Nanobody substitutions against a phenylacetic acid degradation-related protein

A phenylalanine on a helix near the N-terminus was the only aromatic side chain in the site targeted on this phenylacetic acid degradation-related protein from Tepidanaerobacter acetatoxydans. The site also took in a strand, several loops and a helical patch bearing a methionine. All structures and outcomes here are computational predictions, and none came from an assay.

Target sequence: MTTNNGVTIDFLKNINSPFDKKLGLRVVEVERGKAVIELNIKQEFLNSNGIIHGGLTASLCDTAMGASAMTLGVNPLTVEMKVNYLSPGGTDGKFIAVGRVIKEGRTLIFAESEIYYNDKLIAKSIGTYIVKQPREIVG

Starting nanobody (VHH): EVQLVESGGGLVQTGDSLRLSCAASGSTSNFLLMAWFRQAPGKQRELVARVMLSGNTYYADFAKVRFTISRDTAKQTVYLQMSSLRPEDTAVYYCAVANLVTEYWGQGTQVTVSS

A model of the two together, with the target as the first chain:
Amino acid sequence: MTTNNGVTIDFLKNINSPFDKKLGLRVVEVERGKAVIELNIKQEFLNSNGIIHGGLTASLCDTAMGASAMTLGVNPLTVEMKVNYLSPGGTDGKFIAVGRVIKEGRTLIFAESEIYYNDKLIAKSIGTYIVKQPREIVG
Amino acid sequence: EVQLVESGGGLVQTGDSLRLSCAASGSTSNFLLMAWFRQAPGKQRELVARVMLSGNTYYADFAKVRFTISRDTAKQTVYLQMSSLRPEDTAVYYCAVANLVTEYWGQGTQVTVSS
Repeated sequence: MTTNNGVTIDFLKNINSPFDKKLGLRVVEVERGKAVIELNIKQEFLNSNGIIHGGLTASLCDTAMGASAMTLGVNPLTVEMKVNYLSPGGTDGKFIAVGRVIKEGRTLIFAESEIYYNDKLIAKSIGTYIVKQPREIVG
Repeated sequence: EVQLVESGGGLVQTGDSLRLSCAASGSTSNFLLMAWFRQAPGKQRELVARVMLSGNTYYADFAKVRFTISRDTAKQTVYLQMSSLRPEDTAVYYCAVANLVTEYWGQGTQVTVSS
């Protein structure tokens, strides 16, 4: 019998992100149109000025918005994202990222995210995500 | 610590129905995906069905007609309604739940379908 032996891997690939796992990201909450994720700050996340690399913050924004879209039962792919960096945050402790769907269209999802450090808003983003039909959710 | 507890397995006759349940405890969050897998003796573990937080479902071909997956988000519980059971459905059935970075597995519940 041909089995779905790759299903555990595909199960992880469709939901579990190797990049986010490598960063040490944790999911705190998901509900329809919303996701809250958390990331412990590590030394390797710092830039040459000893503050959090802007790309790391952008990654959190993207993941939070993408995860919020996934709660709608779709497989989102990033089309565009803008990040406003409001404060450098910190170099230890945790970031909290909140993603929310603003508008659910047929092919496009518009979302926003907020990044917090010690309850202070440090970044705000908006993004556009295209809905891709799961190519082969073998299941 | 997230823990999954399956229940509802047992010994039944060909043609019978069973409803499996799996409750997740120790999590402060819902899961993006909940699923049932099964493993028959001498075979590899295979997906039976999965359900997303949205309610979207996917079924393996052998399950499409006879099995129904559902979830109760408030109870963090996933169910598998199995109908018209056959001896080839005999297996240990495992529930699994996942988010972006982690997955958790239950210890499994035995389903045995006799002729």

Residues are numbered sequentially along each chain, with no antibody numbering scheme. At each step, a script made substitutions in the incumbent, the best binder so far, and the variant was compared with it.

Step 1 combined R50E and Y58T in CDR2, and predicted affinity fell sharply. Binder R50 had rested against target I137, while binder Y58 had covered I137, V138 and G139 at the target's C-terminus. No reliable pose emerged after the charge reversal and the loss of the ring, so neither could be singled out.

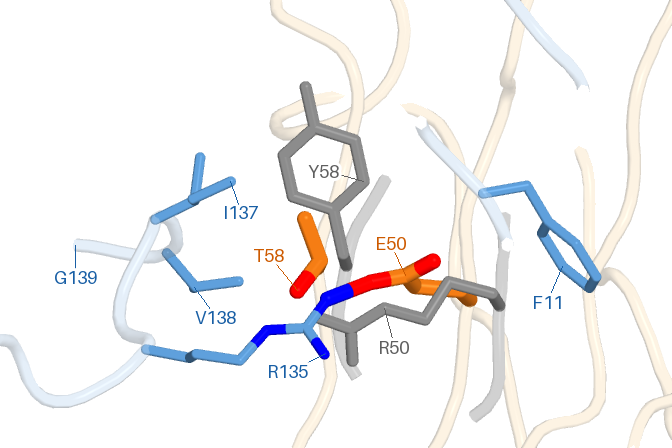
Y58T and R50E near target F11 and I137 to G139, with old side chains in gray, new ones in orange and target residues in blue. Dashes in these pictures mark polar contacts in a single prediction; the text goes by what most predictions agree on, which may be fewer bonds.

In step 2, S29Y and L33M in CDR1 were predicted to be severely damaging. Binder S29 had only grazed the target strand from V27 to V30, and binder L33 had lain against target F11 and I15. The variant could not be placed with confidence. Tyrosine may have been too bulky beside the strand, or methionine a poorer fit than branched leucine.

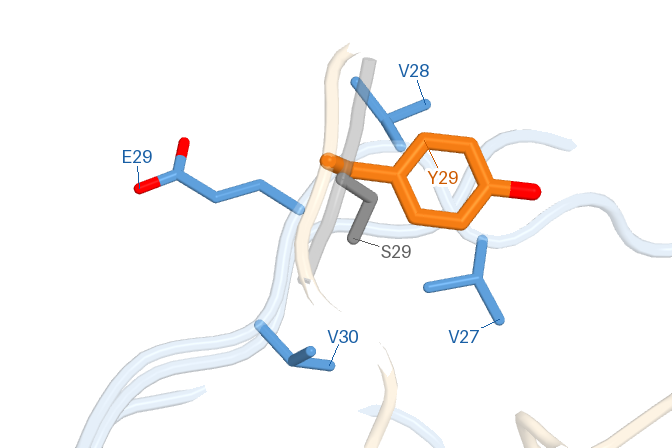
S29Y beside target V27 to V30.

With Y58E in CDR2 and T102D in CDR3, step 3 was predicted to boost binding, and this variant became the incumbent. Neither new carboxylate held a steady contact: binder position 58 gave up target I137 to G139, and position 102 had only brushed target N16 beforehand. Elsewhere, binder L47 left target G139, binder F37 met target F11, and binder R50 formed hydrogen bonds to the backbone of target D10 and F11. The gain may have come from trading the C-terminal tail for the N-terminal helix, though neither substitution was tried alone.

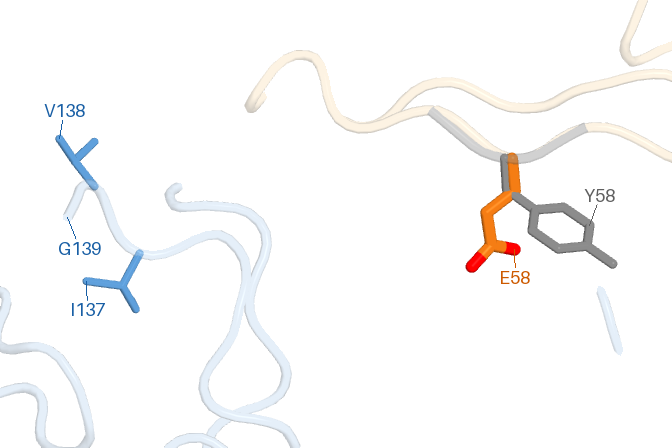
Y58E with target I137, V138 and G139.

Step 4 introduced N99S and V101I into CDR3, and predicted affinity was much lower. Binder N99 had leaned on target V27, and binder V101 had nestled among target D20, K21 and L25. Both changes were modest, yet the model found no convincing arrangement, suggesting a close fit at one or both positions.

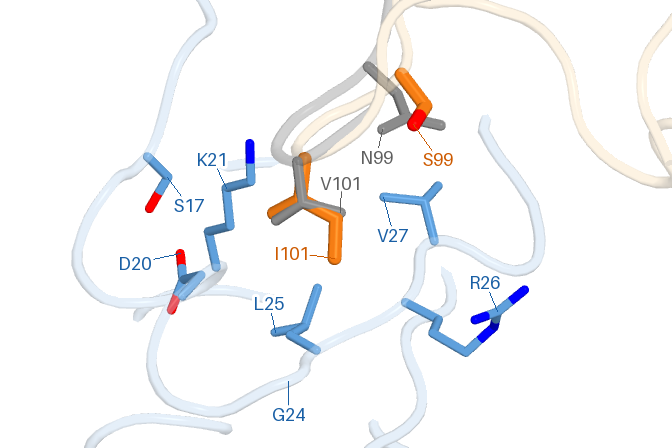
V101I and N99S overlaid on the earlier pose, near target D20, K21, L25 and V27.

S29H and V101Y, in step 5, were predicted to diminish binding greatly. In the incumbent, binder S29 made a hydrogen bond to the backbone of target V30, and binder V101 still lay against target D20, K21 and L25. Rings in place of these compact side chains could have crowded either spot, but there was no dependable pose to show it.

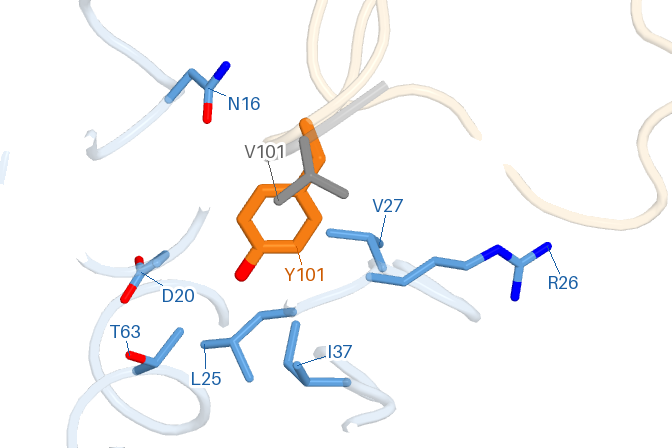
V101Y near target D20, L25 and V27.

Step 6 paired M52F in CDR2 with L100A in CDR3, and predicted affinity decreased steeply. Binder M52 had touched target I15. Binder L100 had made a backbone hydrogen bond with target S17 while its side chain lay on target V27 and M70. The variant's placement was uncertain. Alanine could in principle keep that bond but could not fill the same nonpolar space, and phenylalanine is less adaptable than methionine.

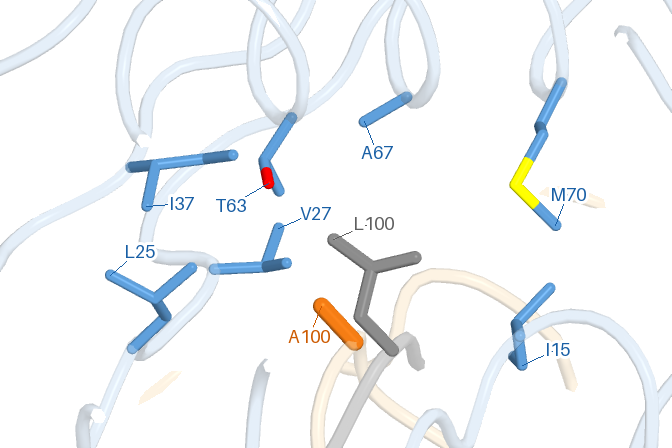
L100A among target L25, V27, T63 and M70.

For S54E and N99V in step 7, predicted affinity was far lower. Binder S54 had sat against target L72, and binder N99 against target V27. A charge beside leucine may have been unwelcome, and valine lacks asparagine's hydrogen-bonding amide. With no trustworthy pose, both explanations remained conjecture.

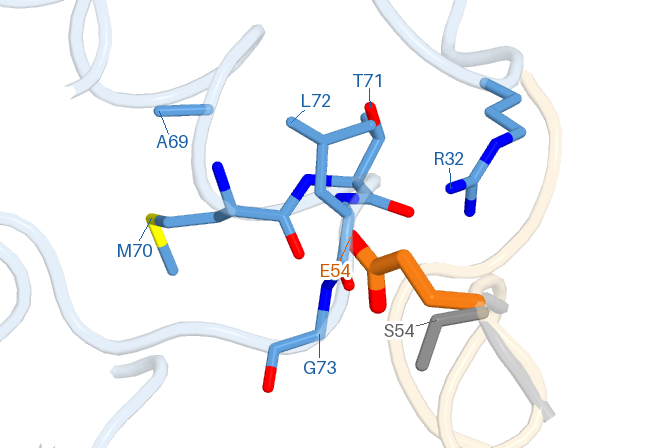
S54E overlaid on the earlier pose, near target R32, T71 and L72.

Step 8 trimmed neighbouring CDR2 residues with L53V and S54G, and predicted affinity rose, so both were carried forward. Binder V53 kept leucine's contacts with target V30 and T71 but no longer reached E31. Binder G54 exchanged serine's contact with target L72 for a backbone hydrogen bond with target T71. Smaller residues, and glycine's freedom of conformation, plausibly let the loop settle closer.

The rest of the interface adjusted too. Binder N30 gained packing and a hydrogen bond at target V27, and binder N56 went from bonding with the backbone of target G73 to resting against it. Binder L33 lost target I15, and binder R50 lost its bond to target D10.

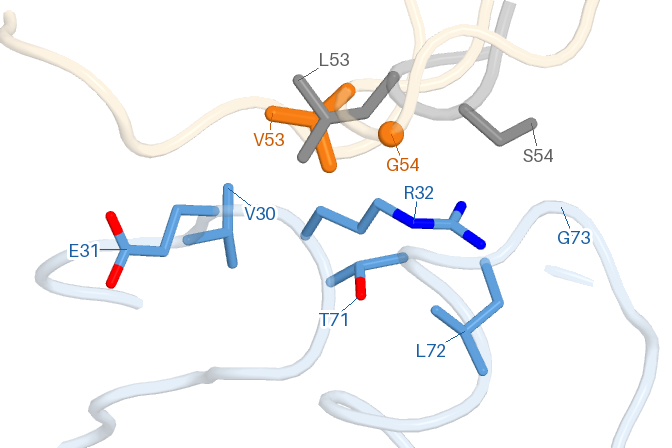
L53V and S54G with target V30, E31, T71 and L72.

G54D and V101A, in step 9, were predicted to be strongly damaging. Binder D54 lay against target R32, T71 and L72 but lacked glycine's backbone bond. Binder A101 reached only target K21, leaving D20 and L25. The pose shifted: binder S29 took over from N30 in bonding to target V27 and also touched target V28, while binder L47 met target V7. These additions apparently did not make up for the losses.

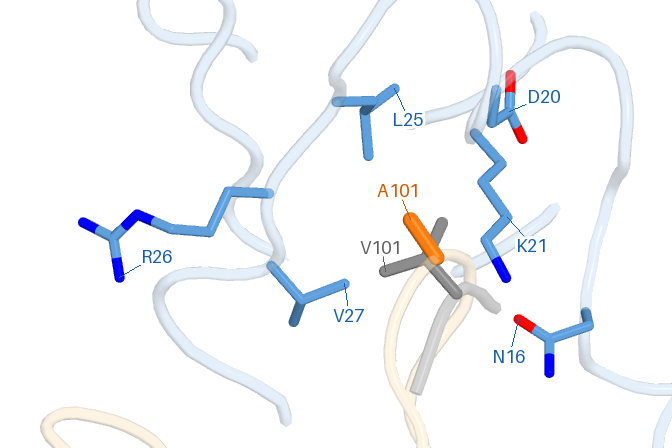
V101A with target D20, K21 and L25.

In step 10, N30S and L100A lowered predicted affinity by a wide margin. Binder N30 had both packed and hydrogen bonded at target V27. Binder L100 had covered target V27 and M70, with its backbone bonded to target N16 and S17. No credible pose was found, perhaps because shortening both side chains withdrew too much from around target V27.

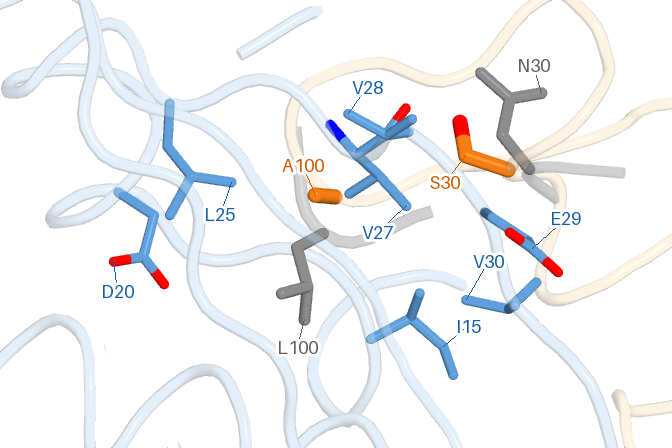
L100A and N30S overlaid on the earlier pose, near target I15, L25 and V27 to V30.

Step 11 brought in N30D and M52R, and predicted affinity fell a long way. Binder D30 bonded to target V27 through its backbone, and its packing moved from V27 to target E29 and V30, putting like charges close together. Binder R52 kept target G73 and gained a hydrogen bond to target N75, but lost methionine's contact with target I15. Binder L32 also lost target T71. The new polar bond seemed a poor exchange for that packing.

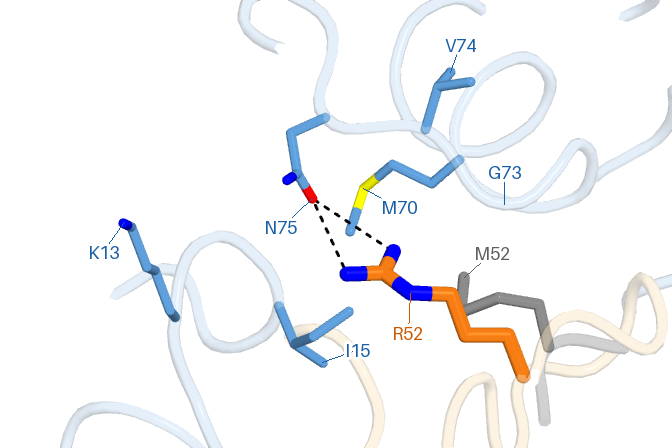
M52R near target I15, G73 and N75.

N99G and V101R, the pair in step 12, were predicted to diminish binding severely. Glycine removed the binder side chain that had met target V27. Arginine might have paired with target D20, but it also brought a long, positive side chain to where valine had touched target K21 and L25. The model did not settle on a pose.

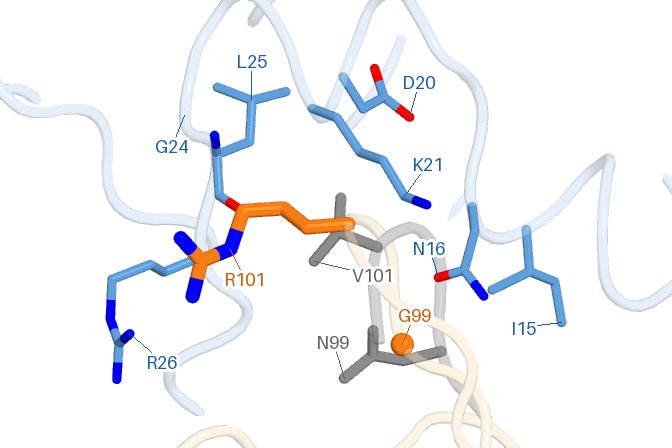
V101R and N99G near target D20, K21 and L25.

Step 13 tested L32N and G54A, for which predicted affinity decreased greatly. Binder L32 had spanned target V30, M70 and T71, a largely nonpolar surface probably ill suited to an amide. Alanine's methyl group may also have hindered the backbone bond that binder G54 made with target T71. The variant's position was too uncertain to check either idea.

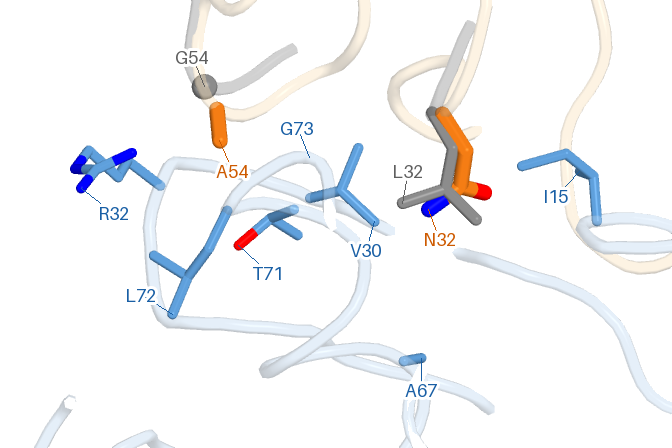
L32N and G54A overlaid on the earlier pose, near target I15, V30, T71 and L72.

After N30H and G54E in step 14, predicted affinity was lower. Binder H30 lay along target V28 to V30, with hydrogen bonds to the backbone of V27 and V30, and binder T28 gained a bond to target R26. Binder E54 formed a salt bridge with target R32 and touched target L72. However, the backbone bond to target T71 disappeared, and binder M52 and N56 both left target G73. A close fit of CDR2 may have mattered more than the added polar contacts.

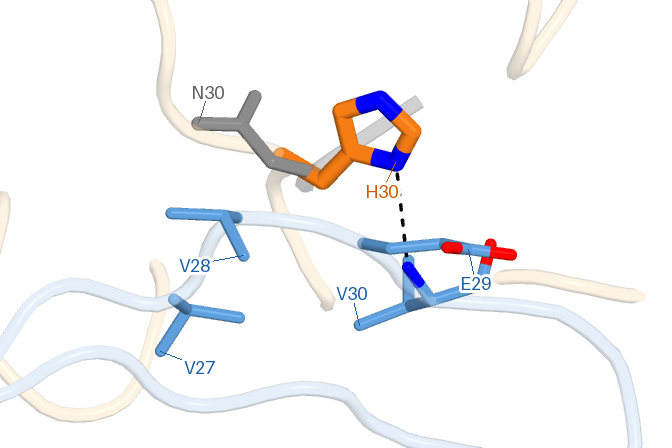
N30H along target V27 to V30.

Step 15 made CDR1 acidic with N30D and L32D, a combination predicted to be highly damaging. Binder N30 had engaged target V27, and binder L32 had covered target V30, M70 and T71. No clear binding mode remained. Burying a carboxylate on that surface would probably be costly, and target E29 could have added repulsion.

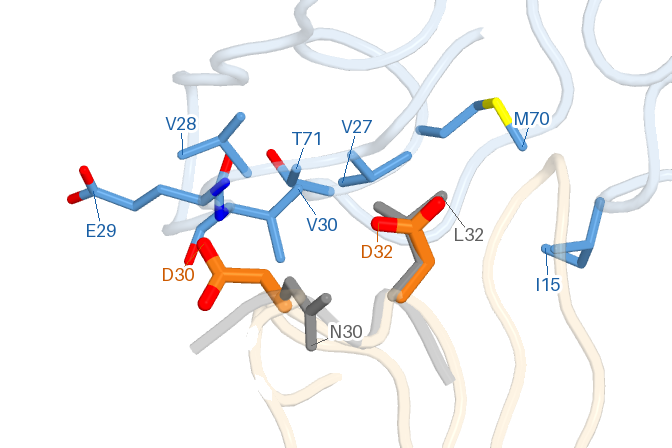
L32D and N30D overlaid on the earlier pose, near target V27 to V30, M70 and T71.

With G54L and N56R in step 16, predicted affinity fell heavily. Binder G54 had bonded to target T71, and binder N56 had rested on target G73. The variant lacked a reliable pose, possibly because larger side chains held CDR2 away from the target backbone.

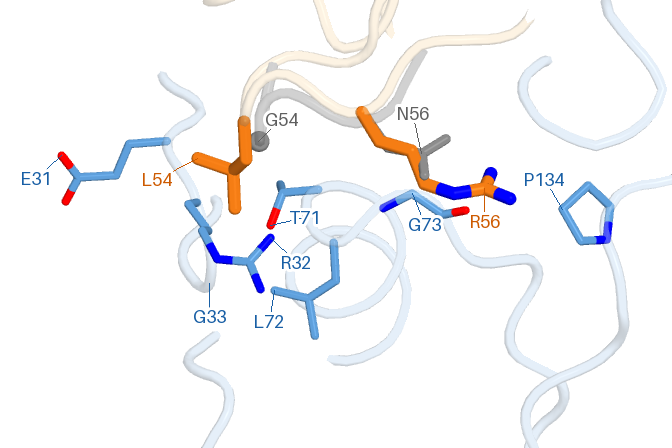
G54L and N56R overlaid on the earlier pose, near target R32 and T71 to G73.

Step 17 combined M52W and V53R, and predicted affinity was far lower. Binder M52 had fitted against target I15 and G73, and binder V53 against target V30 and T71. Although target E29 and E31 offered arginine possible partners, the complex could not be modelled confidently. The added bulk at either position may have been too much.

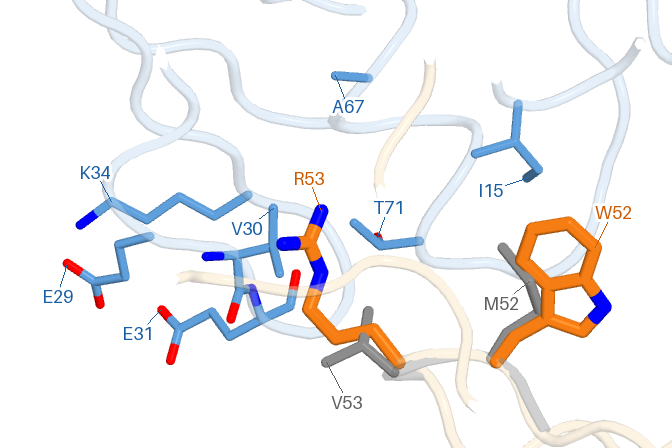
M52W and V53R overlaid on the earlier pose, near target I15, E29 to E31 and T71.

The best design overall came from step 8 and carried L53V, S54G, Y58E and T102D. Its predicted affinity was much higher than that of the starting nanobody, and its interface was modelled with moderate confidence.

Final sequence: EVQLVESGGGLVQTGDSLRLSCAASGSTSNFLLMAWFRQAPGKQRELVARVMVGGNTEYADFAKVRFTISRDTAKQTVYLQMSSLRPEDTAVYYCAVANLVDEYWGQGTQVTVSS

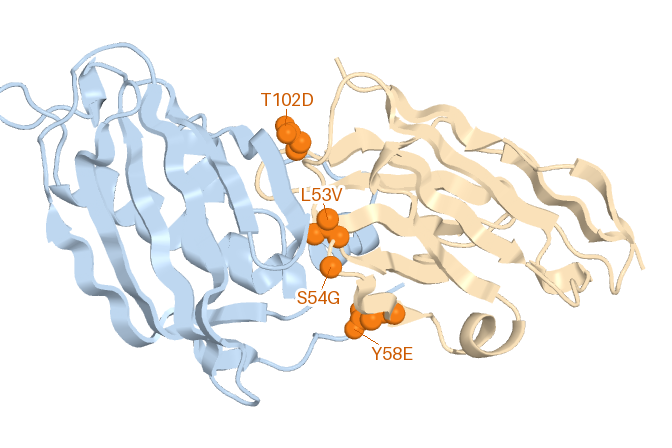
The final complex, with the target in pale blue, the binder in pale orange and side chains that differ from the start as orange spheres.

Overall, the predictions favored close nonpolar packing supported by backbone hydrogen bonds. Because substitutions came in pairs, preferences at single positions remained inferences. In the final model, target F11 was surrounded by binder L33, A35, F37 and A98, while binder F37, W105 and E103 met target V7, T8 and L12, respectively. Contact with the target's C-terminal tail appeared dispensable, and acidic residues were accommodated at binder positions 58 and 102.

In CDR1, the favored residues were a small serine at 29 and a neutral asparagine at 30 along the target strand, with leucine at 32 over target V30, M70 and T71. In CDR2, they were flexible methionine at 52 by target I15, compact valine at 53, glycine at 54 bonded to target T71, and asparagine at 56 on target G73. In CDR3, they were asparagine at 99 on target V27, leucine at 100 on target V27 and M70, and valine at 101 against target D20, K21 and L25.

The predictions argued against polar replacements for binder L32, shortening L100, changing N99, resizing V101, and adding bulk or charge at positions 52 to 54. New hydrogen bonds or a salt bridge did not raise predicted affinity in variants that also gave up part of the close fit of CDR2.